# Designing a nanobody against a gamma-glutamylcyclotransferase

The target is a gamma-glutamylcyclotransferase from Sedimenticola, or possibly one domain of it. The site considered here consists mainly of helices and their neighbouring loops. The binder is a nanobody (VHH) of 117 residues.

Target sequence: MSYLFVYGTLLRAIGHPKQSYITQYCHFHSPGKLRGKLYDIGRYPGVVPSTHTNDWVHGELYQIRQEKPLIQLLDEYEGCSHHFADPHEYRRVLLPIERSDGTIQSAWVYIYTHDTTHLKPILTGDYLTYYHAINN

Starting nanobody: QVQLQESGGGLVQPGGSLRLSCAASGSISSFGDFGWYRQAPGKQRELVAAIFGPGITHYADSVKGRFTISRDNAKNTVYLQMNSLKPEDTAVYYCTADKGRRLPLYWGQGTQVTVSS

Co-folded model of the target and the binder:
């Protein structure tokens, strides 16, 4: 059984129409958090994994019902399918996600692969709050 | 600005066929993604089919083998060929497009498809 972690433009409350890719093939499970740093890439975010104890990225954990069709749609959405030239801006990896009760669930995550030196960090690790602040 | 206009909906008998068209205007490029969604009364909108830039297609399980999405880049038009229609396919069908990955999705006004005796 596999899981998906969402931290960016496909969060439920953002209302992106392509959130339908997730609801079509997944069930919402719970909030969760990933150890990492969040950046504003340019109207969308990216996460870089981190081992630092205070680095958290907040998001949504989904239980995947149909992995193949889901991954096909999401790899195209994230630009990391075989149709895109390497190196891809995002890469799909399995990472540990912490639930609110402290338990760990491995989940698919799209991580940012390019240099972040010149990018604006989202220090709260909370894209939803950031998104509403920059769109209001 | 992008504008999308659907056409080709209507009333059809079970087992029949319809071809929906979606004409795009404005700055949509030939490498953008297009999709068809549908929404029946009282139900959530669902993805029916998608076509990604280089021509890769995706279908919901409920329509696989019956529906075909295609595009004509010269006419800036996307099609949904719907065969073997069932009453369950009754819905408003919406065309969607985007200008690139993760950018805002544009929506048409919708076209009604009704499958009934």
């Amino acid at each position: 059984m596999s899981y998906l972690f969402v931290y960016g433009t496909l969060l439920r409350a953002i209302g992106h129409p392509k959130q339908s890719y997730i609801t079509q093939y997944c069930h919402f499970h719970s909030p969760g958090k990933l150890r990492g740093k969040l950046y504003d890439i340019g109207r969308y975010p990216g996460v870089v994994p981190s081992t630092h104890t205070n680095d958290w990225v907040h998001g949504e954990l989904y239980q995947i019902r149909q992995e193949k069709p889901l991954i096909q749609l999401l790899d195209e959405y994230e630009g990391c399918s075989h149709h895109f030239a390497d190196p891809h801006e995002y890469r799909r990896v399995l990472l540990p996600i912490e639930r609110s009760d402290g338990t760990i669930q491995s989940a698919w995550v799209y991580i940012y692969t390019h240099d972040t030196t010149h990018l604006k960090p989202i220090l709260t690790g909370d894209y939803l709050t950031y998104y509403h602040a920059i769109n209001n | 600005q992008v504008q999308l206009q659907e056409s080709g909906g209507g009333l059809v008998q079970p087992g029949g066929s319809l071809r929906l068209s979606c004409a795009a205007s404005g700055s949509i490029s030939s490498f953008g993604d297009f999709g068809w969604y549908r929404q029946a009364p009282g139900k959530q909108r669902e993805l029916v089919a998608a076509i990604f830039g280089p021509g890769i297609t995706h279908y919901a399980d409920s329509v696989k083998g019956r529906f075909t999405i295609s595009r004509d880049n010269a006419k800036n038009t996307v099609y949904l060929q719907m065969n073997s229609l069932k009453p369950e396919d009754t819905a408003v069908y919406y065309c969607t497009a985007d200008k690139g990955r993760r950018l805002p999705l544009y929506w048409g006004q919708g076209t009604q498809v009704t499958v009934s005796s």

Residues are numbered sequentially along each chain, not by an antibody convention. All structures and binding effects here, however plausible, are computed rather than measured. Each mutant is built on and compared with the template, meaning the best design so far, and all substitutions are in the nanobody.

## The CDR2 surface

Problem 1. The starting design has no reliable pose, so its CDR2 residue His58 has no assignable partners. What does p.His58Phe do?

Solution. Predicted affinity rises, and this mutant becomes the template. Phe58 rests against target Tyr25, Pro69, Gln72 and Leu73. This largely nonpolar helical patch probably suits a phenyl ring better than a polar imidazole.

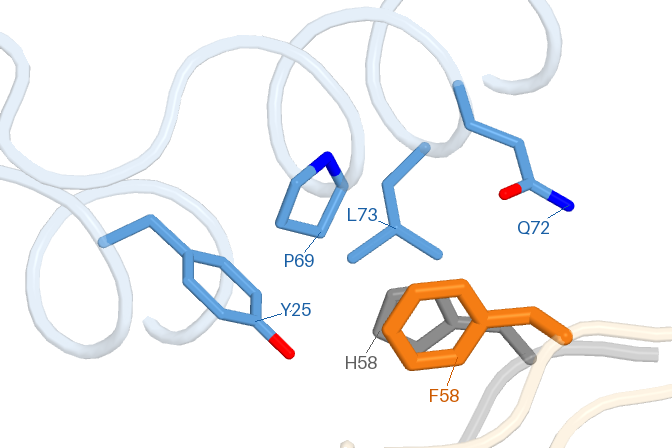
The p.His58Phe substitution, with the old side chain gray, the new one orange, and target Tyr25, Pro69, Gln72 and Leu73 blue. In every panel, a dashed line is a polar contact in that particular model; a bond that most other predictions lack is treated as absent in the text.

Problem 2. In CDR2, Phe52 lies against target Leu73 and Glu76, and Ile56 against target His83. How does p.Phe52Ile with p.Ile56Leu fare?

Solution. The pair is computed to be unfavorable and is dropped. Ile52 keeps Glu76 but loses Leu73, while Leu56 moves to Gln72 and Leu73. Isoleucine may cover the helix less well than a ring, although this mutant cannot separate the two effects.

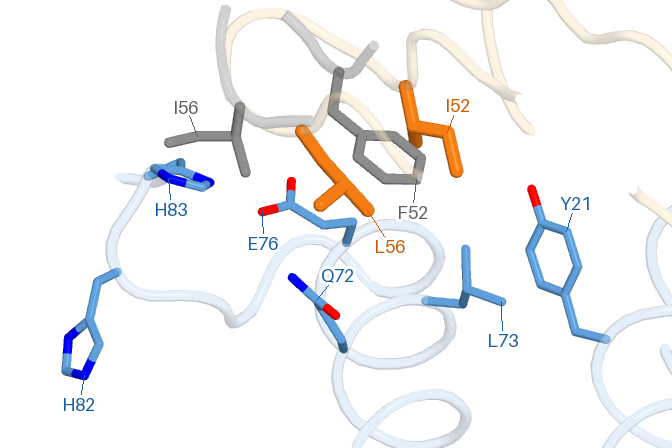
The p.Phe52Ile and p.Ile56Leu substitutions with target Tyr21, Gln72, Leu73, Glu76, His82 and His83.

## CDR3 and CDR2

Problem 3. Leu103 in CDR3 makes no consistent contact with the target. What follows from p.Leu103Gly?

Solution. There is a predicted gain, and Gly103 joins the template. The glycine only grazes target His16, but its neighbours form new hydrogen bonds: Arg101 to the backbone of target Tyr77, and the Arg102 backbone to His16. Less bulk or more backbone freedom may let the loop settle against the target.

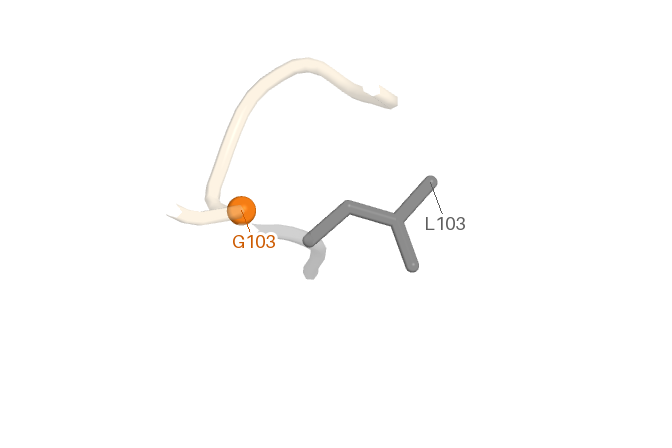
The p.Leu103Gly substitution, with no target residue near enough to draw.

Problem 4. Phe58 covers target Tyr25, Pro69, Gln72 and Leu73, and Gly103 brushes target His16. What happens with p.Phe58Asn and p.Gly103Asp together?

Solution. The modelled interface deteriorates sharply, so the template stays. No reliable pose remains. Asparagine offers little to a nonpolar patch, and aspartate adds charge and restricts the CDR3 backbone; either or both could be responsible.

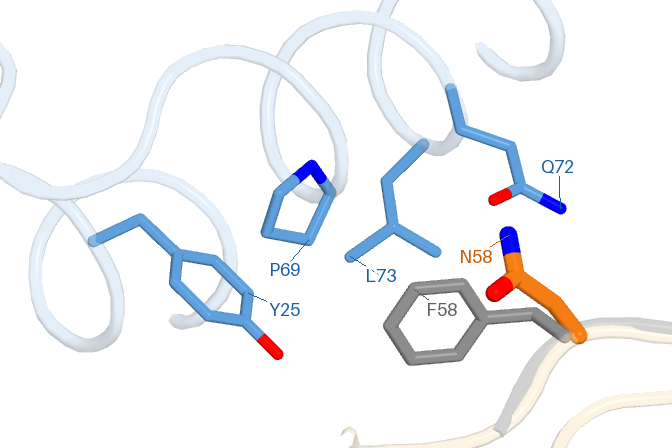
The p.Phe58Asn substitution, overlaid on the template's pose, with target Tyr25, Pro69, Gln72 and Leu73.

Problem 5. Phe52 touches target Leu73 and Glu76, and Phe58 shares Leu73 within its own patch. What is the effect of p.Phe52Lys plus p.Phe58Met?

Solution. A large predicted loss rules this mutant out, and it cannot be placed with confidence. Lysine could in principle pair with Glu76, and methionine is hydrophobic, but these flexible chains apparently cannot replace both rings at once. Their separate costs are unknown.

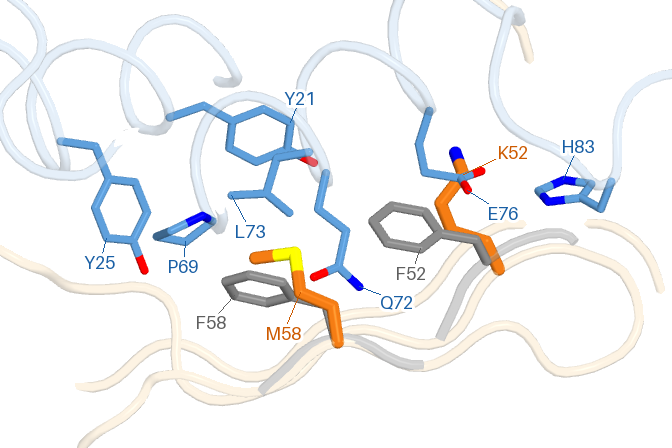
The p.Phe52Lys and p.Phe58Met substitutions, overlaid on the template's pose, with target Tyr21, Tyr25, Pro69, Gln72, Leu73, Glu76 and His83.

## CDR1 and the neighbouring loops

Problem 6. Phe31 in CDR1 has no regular partner on the target. How does p.Phe31Ile compare?

Solution. Predicted affinity is essentially unchanged, and the template keeps Phe31. Ile31 finds no lasting partner either, which suggests that this position lies outside the interface.

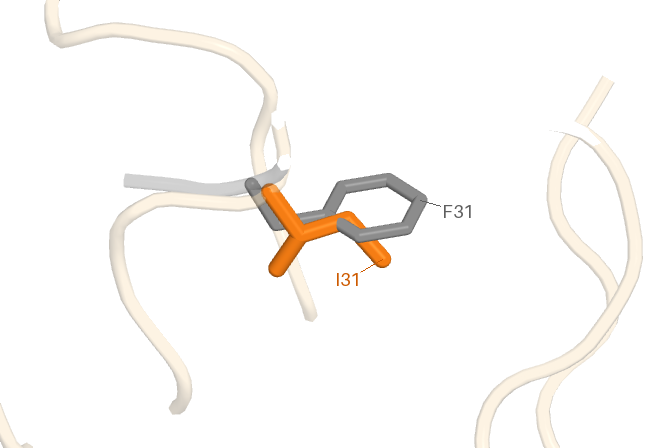
The p.Phe31Ile substitution, with no target residue within drawing range.

Problem 7. Asp33 in CDR1 forms a salt bridge with target Lys18, and Ile56 in CDR2 touches target His83. What do p.Asp33Ser and p.Ile56Leu do together?

Solution. The modelled interface improves, and both substitutions are carried forward. Ser33 makes only a glancing contact with Lys18, and Leu56 lies against Glu76. The contacts do not explain the gain, and neither change can claim it alone, but this salt bridge appears dispensable.

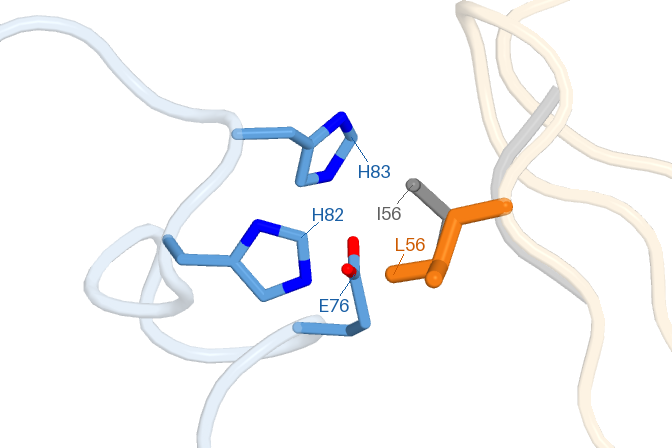
The p.Ile56Leu substitution with target Glu76, His82 and His83.

Problem 8. Arg102 in CDR3 lies along target Tyr44 and Tyr77, forms a salt bridge with Glu78, and hydrogen-bonds to His16 through its backbone. What does p.Arg102Ser do?

Solution. Predicted affinity falls steeply, and Arg102 stays. Ser102 retains only Tyr44. Next door, Arg101 loses its hydrogen bonds to target Lys18 and Tyr77 and its contact with Gly79. Arginine's long, charged side chain seems both to grip the target and to position the loop.

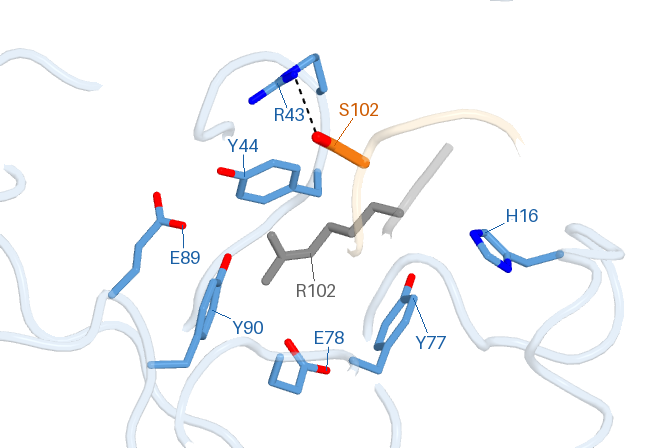
The p.Arg102Ser substitution with target His16, Arg43, Tyr44, Tyr77, Glu78, Glu89 and Tyr90.

Problem 9. Phe34 in CDR1 has no persistent target contact, whereas Phe52 meets target Leu73 and Glu76. How does p.Phe34Met with p.Phe52Ile fare?

Solution. The combination is computed to be strongly unfavorable and is discarded. Met34 makes no steady contact, and Ile52 again keeps only Glu76. Nanobody Thr57 and Phe58 lose target Gln72, and Gly103 loses a backbone hydrogen bond to His16. Arg101 gains a salt bridge with target Glu89, apparently too little to offset a wider loosening that either substitution might cause.

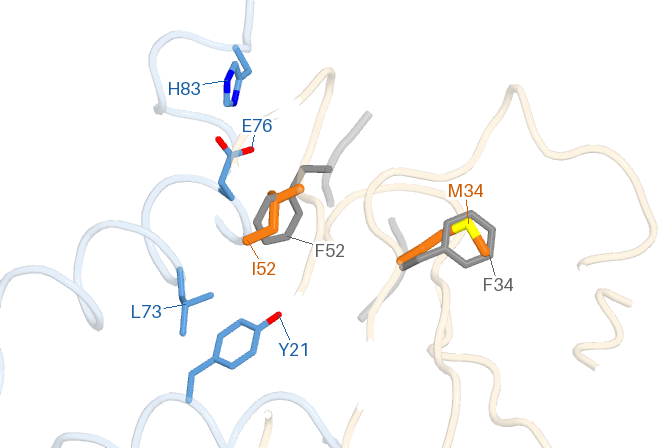
The p.Phe34Met and p.Phe52Ile substitutions with target Tyr21, Leu73, Glu76 and His83.

Problem 10. With Phe52 still against target Leu73 and Glu76, what does p.Phe52Ile do alone?

Solution. The result is a large predicted loss, leaving the template as it is. The mutant has no dependable pose. This substitution is therefore sufficient to do the damage, probably because a branched side chain lacks the reach and flat face of phenylalanine.

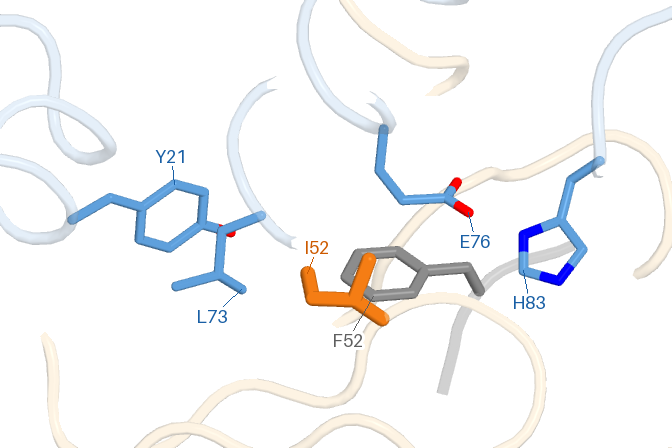
The p.Phe52Ile substitution with target Tyr21, Leu73, Glu76 and His83.

Problem 11. Arg102 engages target His16, Tyr44, Tyr77 and Glu78. What is the effect of p.Arg102Ile?

Solution. The modelled interface deteriorates badly, and the mutant is set aside. Ile102 touches target Arg43 and Tyr44. Arg101 shifts to Tyr44 and takes over the Glu78 salt bridge, giving up its hydrogen bonds to Lys18 and Tyr77 and its contact with Gly79. Since serine also does poorly, position 102 seems to need length and positive charge, which hydrophobicity cannot replace.

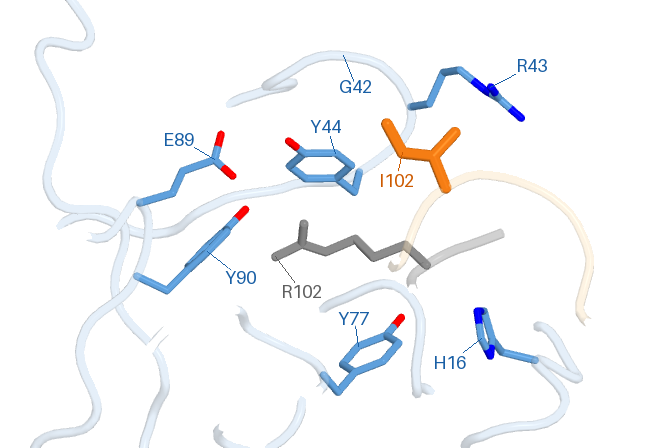
The p.Arg102Ile substitution with target His16, Gly42, Arg43, Tyr44, Tyr77, Glu89 and Tyr90.

## The CDR2 turn and its surroundings

Problem 12. In CDR2, Gly55 has no stable target contact and Leu56 lies against target Glu76. What follows from p.Gly55Asp with p.Leu56Val?

Solution. The pair is computed to be favorable and enters the template. Asp55 has no steady partner, while Val56 touches target His83, as the original isoleucine did. A beta-branched side chain may fit there better, or aspartate may suit the turn, but neither substitution is tested alone.

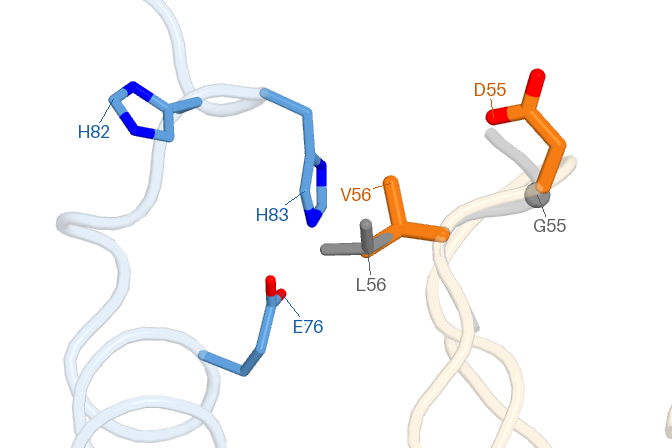
The p.Gly55Asp and p.Leu56Val substitutions with target Glu76, His82 and His83.

Problem 13. Thr57 in CDR2 hydrogen-bonds to target Gln72 through its backbone. What does p.Thr57Gly do?

Solution. The substitution is computed to be about neutral, and Thr57 is retained. Gly57 makes the same bond, which needs no side chain. In CDR3, Arg102 loses a salt bridge it has in this template with target Glu89, at no evident net cost.

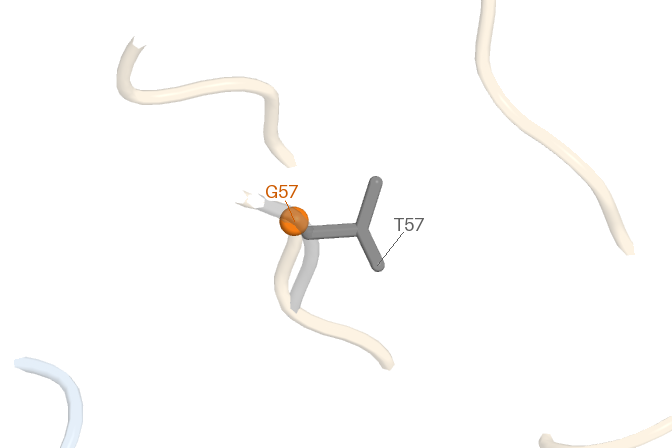
The p.Thr57Gly substitution, with no target residue close enough to show.

Problem 14. Ser33 just reaches target Lys18, and Phe52 rests on target Leu73 and Glu76. How does p.Ser33Asp with p.Phe52Met compare?

Solution. Predicted affinity falls a long way, so neither is kept. Asp33 restores the Lys18 salt bridge and Met52 touches Tyr21, Leu73 and Glu76, but the pose shifts. In the framework, Tyr37 trades its hydrogen bond to target Ser20 for contact with Pro17. Leu47 moves to Ser20, losing Leu73 and its backbone hydrogen bond to Gln24, while Pro54 in CDR2 meets target His83. The new contacts seem not to repay this displacement, which cannot be assigned to one substitution.

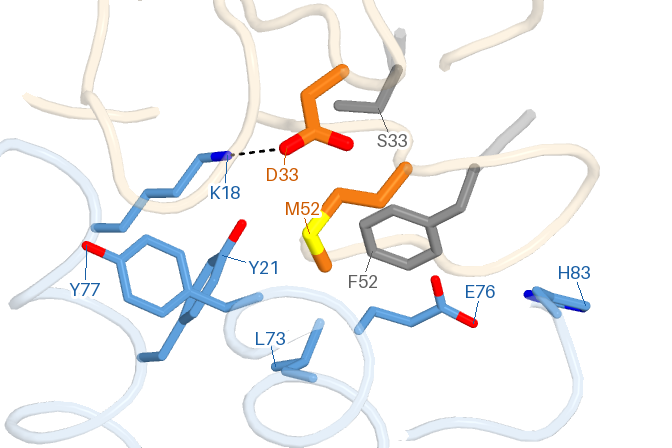
The p.Ser33Asp and p.Phe52Met substitutions with target Lys18, Tyr21, Leu73, Glu76, Tyr77 and His83.

Problem 15. Phe52 contacts target Leu73 and Glu76, and Asp98 in CDR3 forms a salt bridge with target Lys18. What happens with p.Phe52Tyr and p.Asp98Gly?

Solution. This mutant shows a large predicted loss and is not adopted. No convincing pose emerges. The added hydroxyl may be hard to accommodate, or losing Asp98 may leave Lys18 unpaired and loosen CDR3. The two explanations cannot be separated.

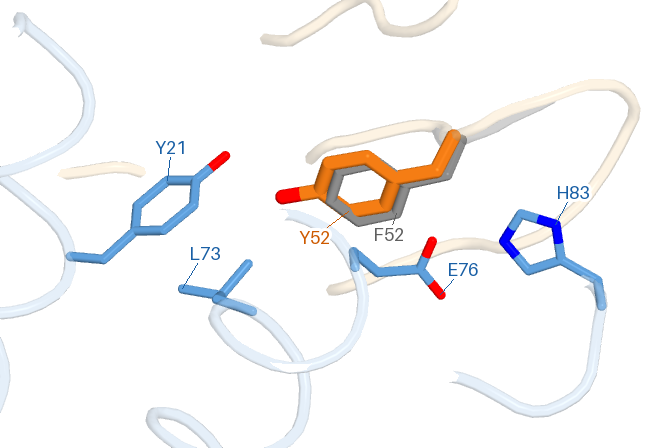
The p.Phe52Tyr substitution, overlaid on the template's pose, with target Tyr21, Leu73, Glu76 and His83.

## The whole interface

The best design is the mutant from Problem 12, which differs from the start by p.Asp33Ser, p.Gly55Asp, p.Ile56Val, p.His58Phe and p.Leu103Gly. It shows a large predicted gain over the start and has a confidently modelled interface.

Final nanobody: QVQLQESGGGLVQPGGSLRLSCAASGSISSFGSFGWYRQAPGKQRELVAAIFGPDVTFYADSVKGRFTISRDNAKNTVYLQMNSLKPEDTAVYYCTADKGRRGPLYWGQGTQVTVSS

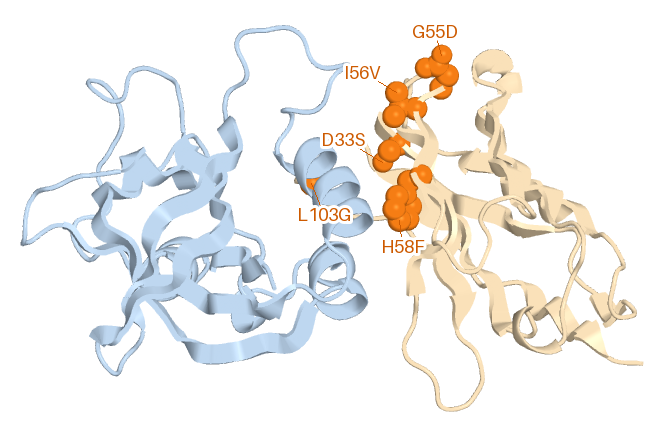
The final complex, with the target pale blue, the nanobody pale orange, and side chains that differ from the start as orange spheres.

On the helical surface around target Leu73, the predictions favor phenylalanine at nanobody positions 52 and 58. Beside them, Val56 offers a compact side chain to target His83, and position 57 needs only its backbone to reach Gln72. The framework also contributes, though it is never varied: Tyr37 hydrogen-bonds to target Ser20, Glu46 touches Gln24, and Leu47 lies against Tyr21 and Leu73 while its backbone bonds to Gln24.

In CDR3, the predictions favor arginine at 102, lying along target Tyr44 and Tyr77 and pairing with Glu78 and Glu89. They also favor glycine at 103, whose backbone, like that of Arg102, bonds to target His16. Arg101 engages target Lys18, Tyr77, Gly79 and Phe84, Leu105 covers Pro17, and Asp98 pairs with Lys18, although none of these is tested alone.

The predictions argue against isoleucine at 52 and against serine or isoleucine at 102. Other replacements of Phe52 or Phe58 also look risky, though they appear only in double mutants. An extra salt bridge is no assurance of a predicted gain, particularly when it comes with a disturbed fit elsewhere.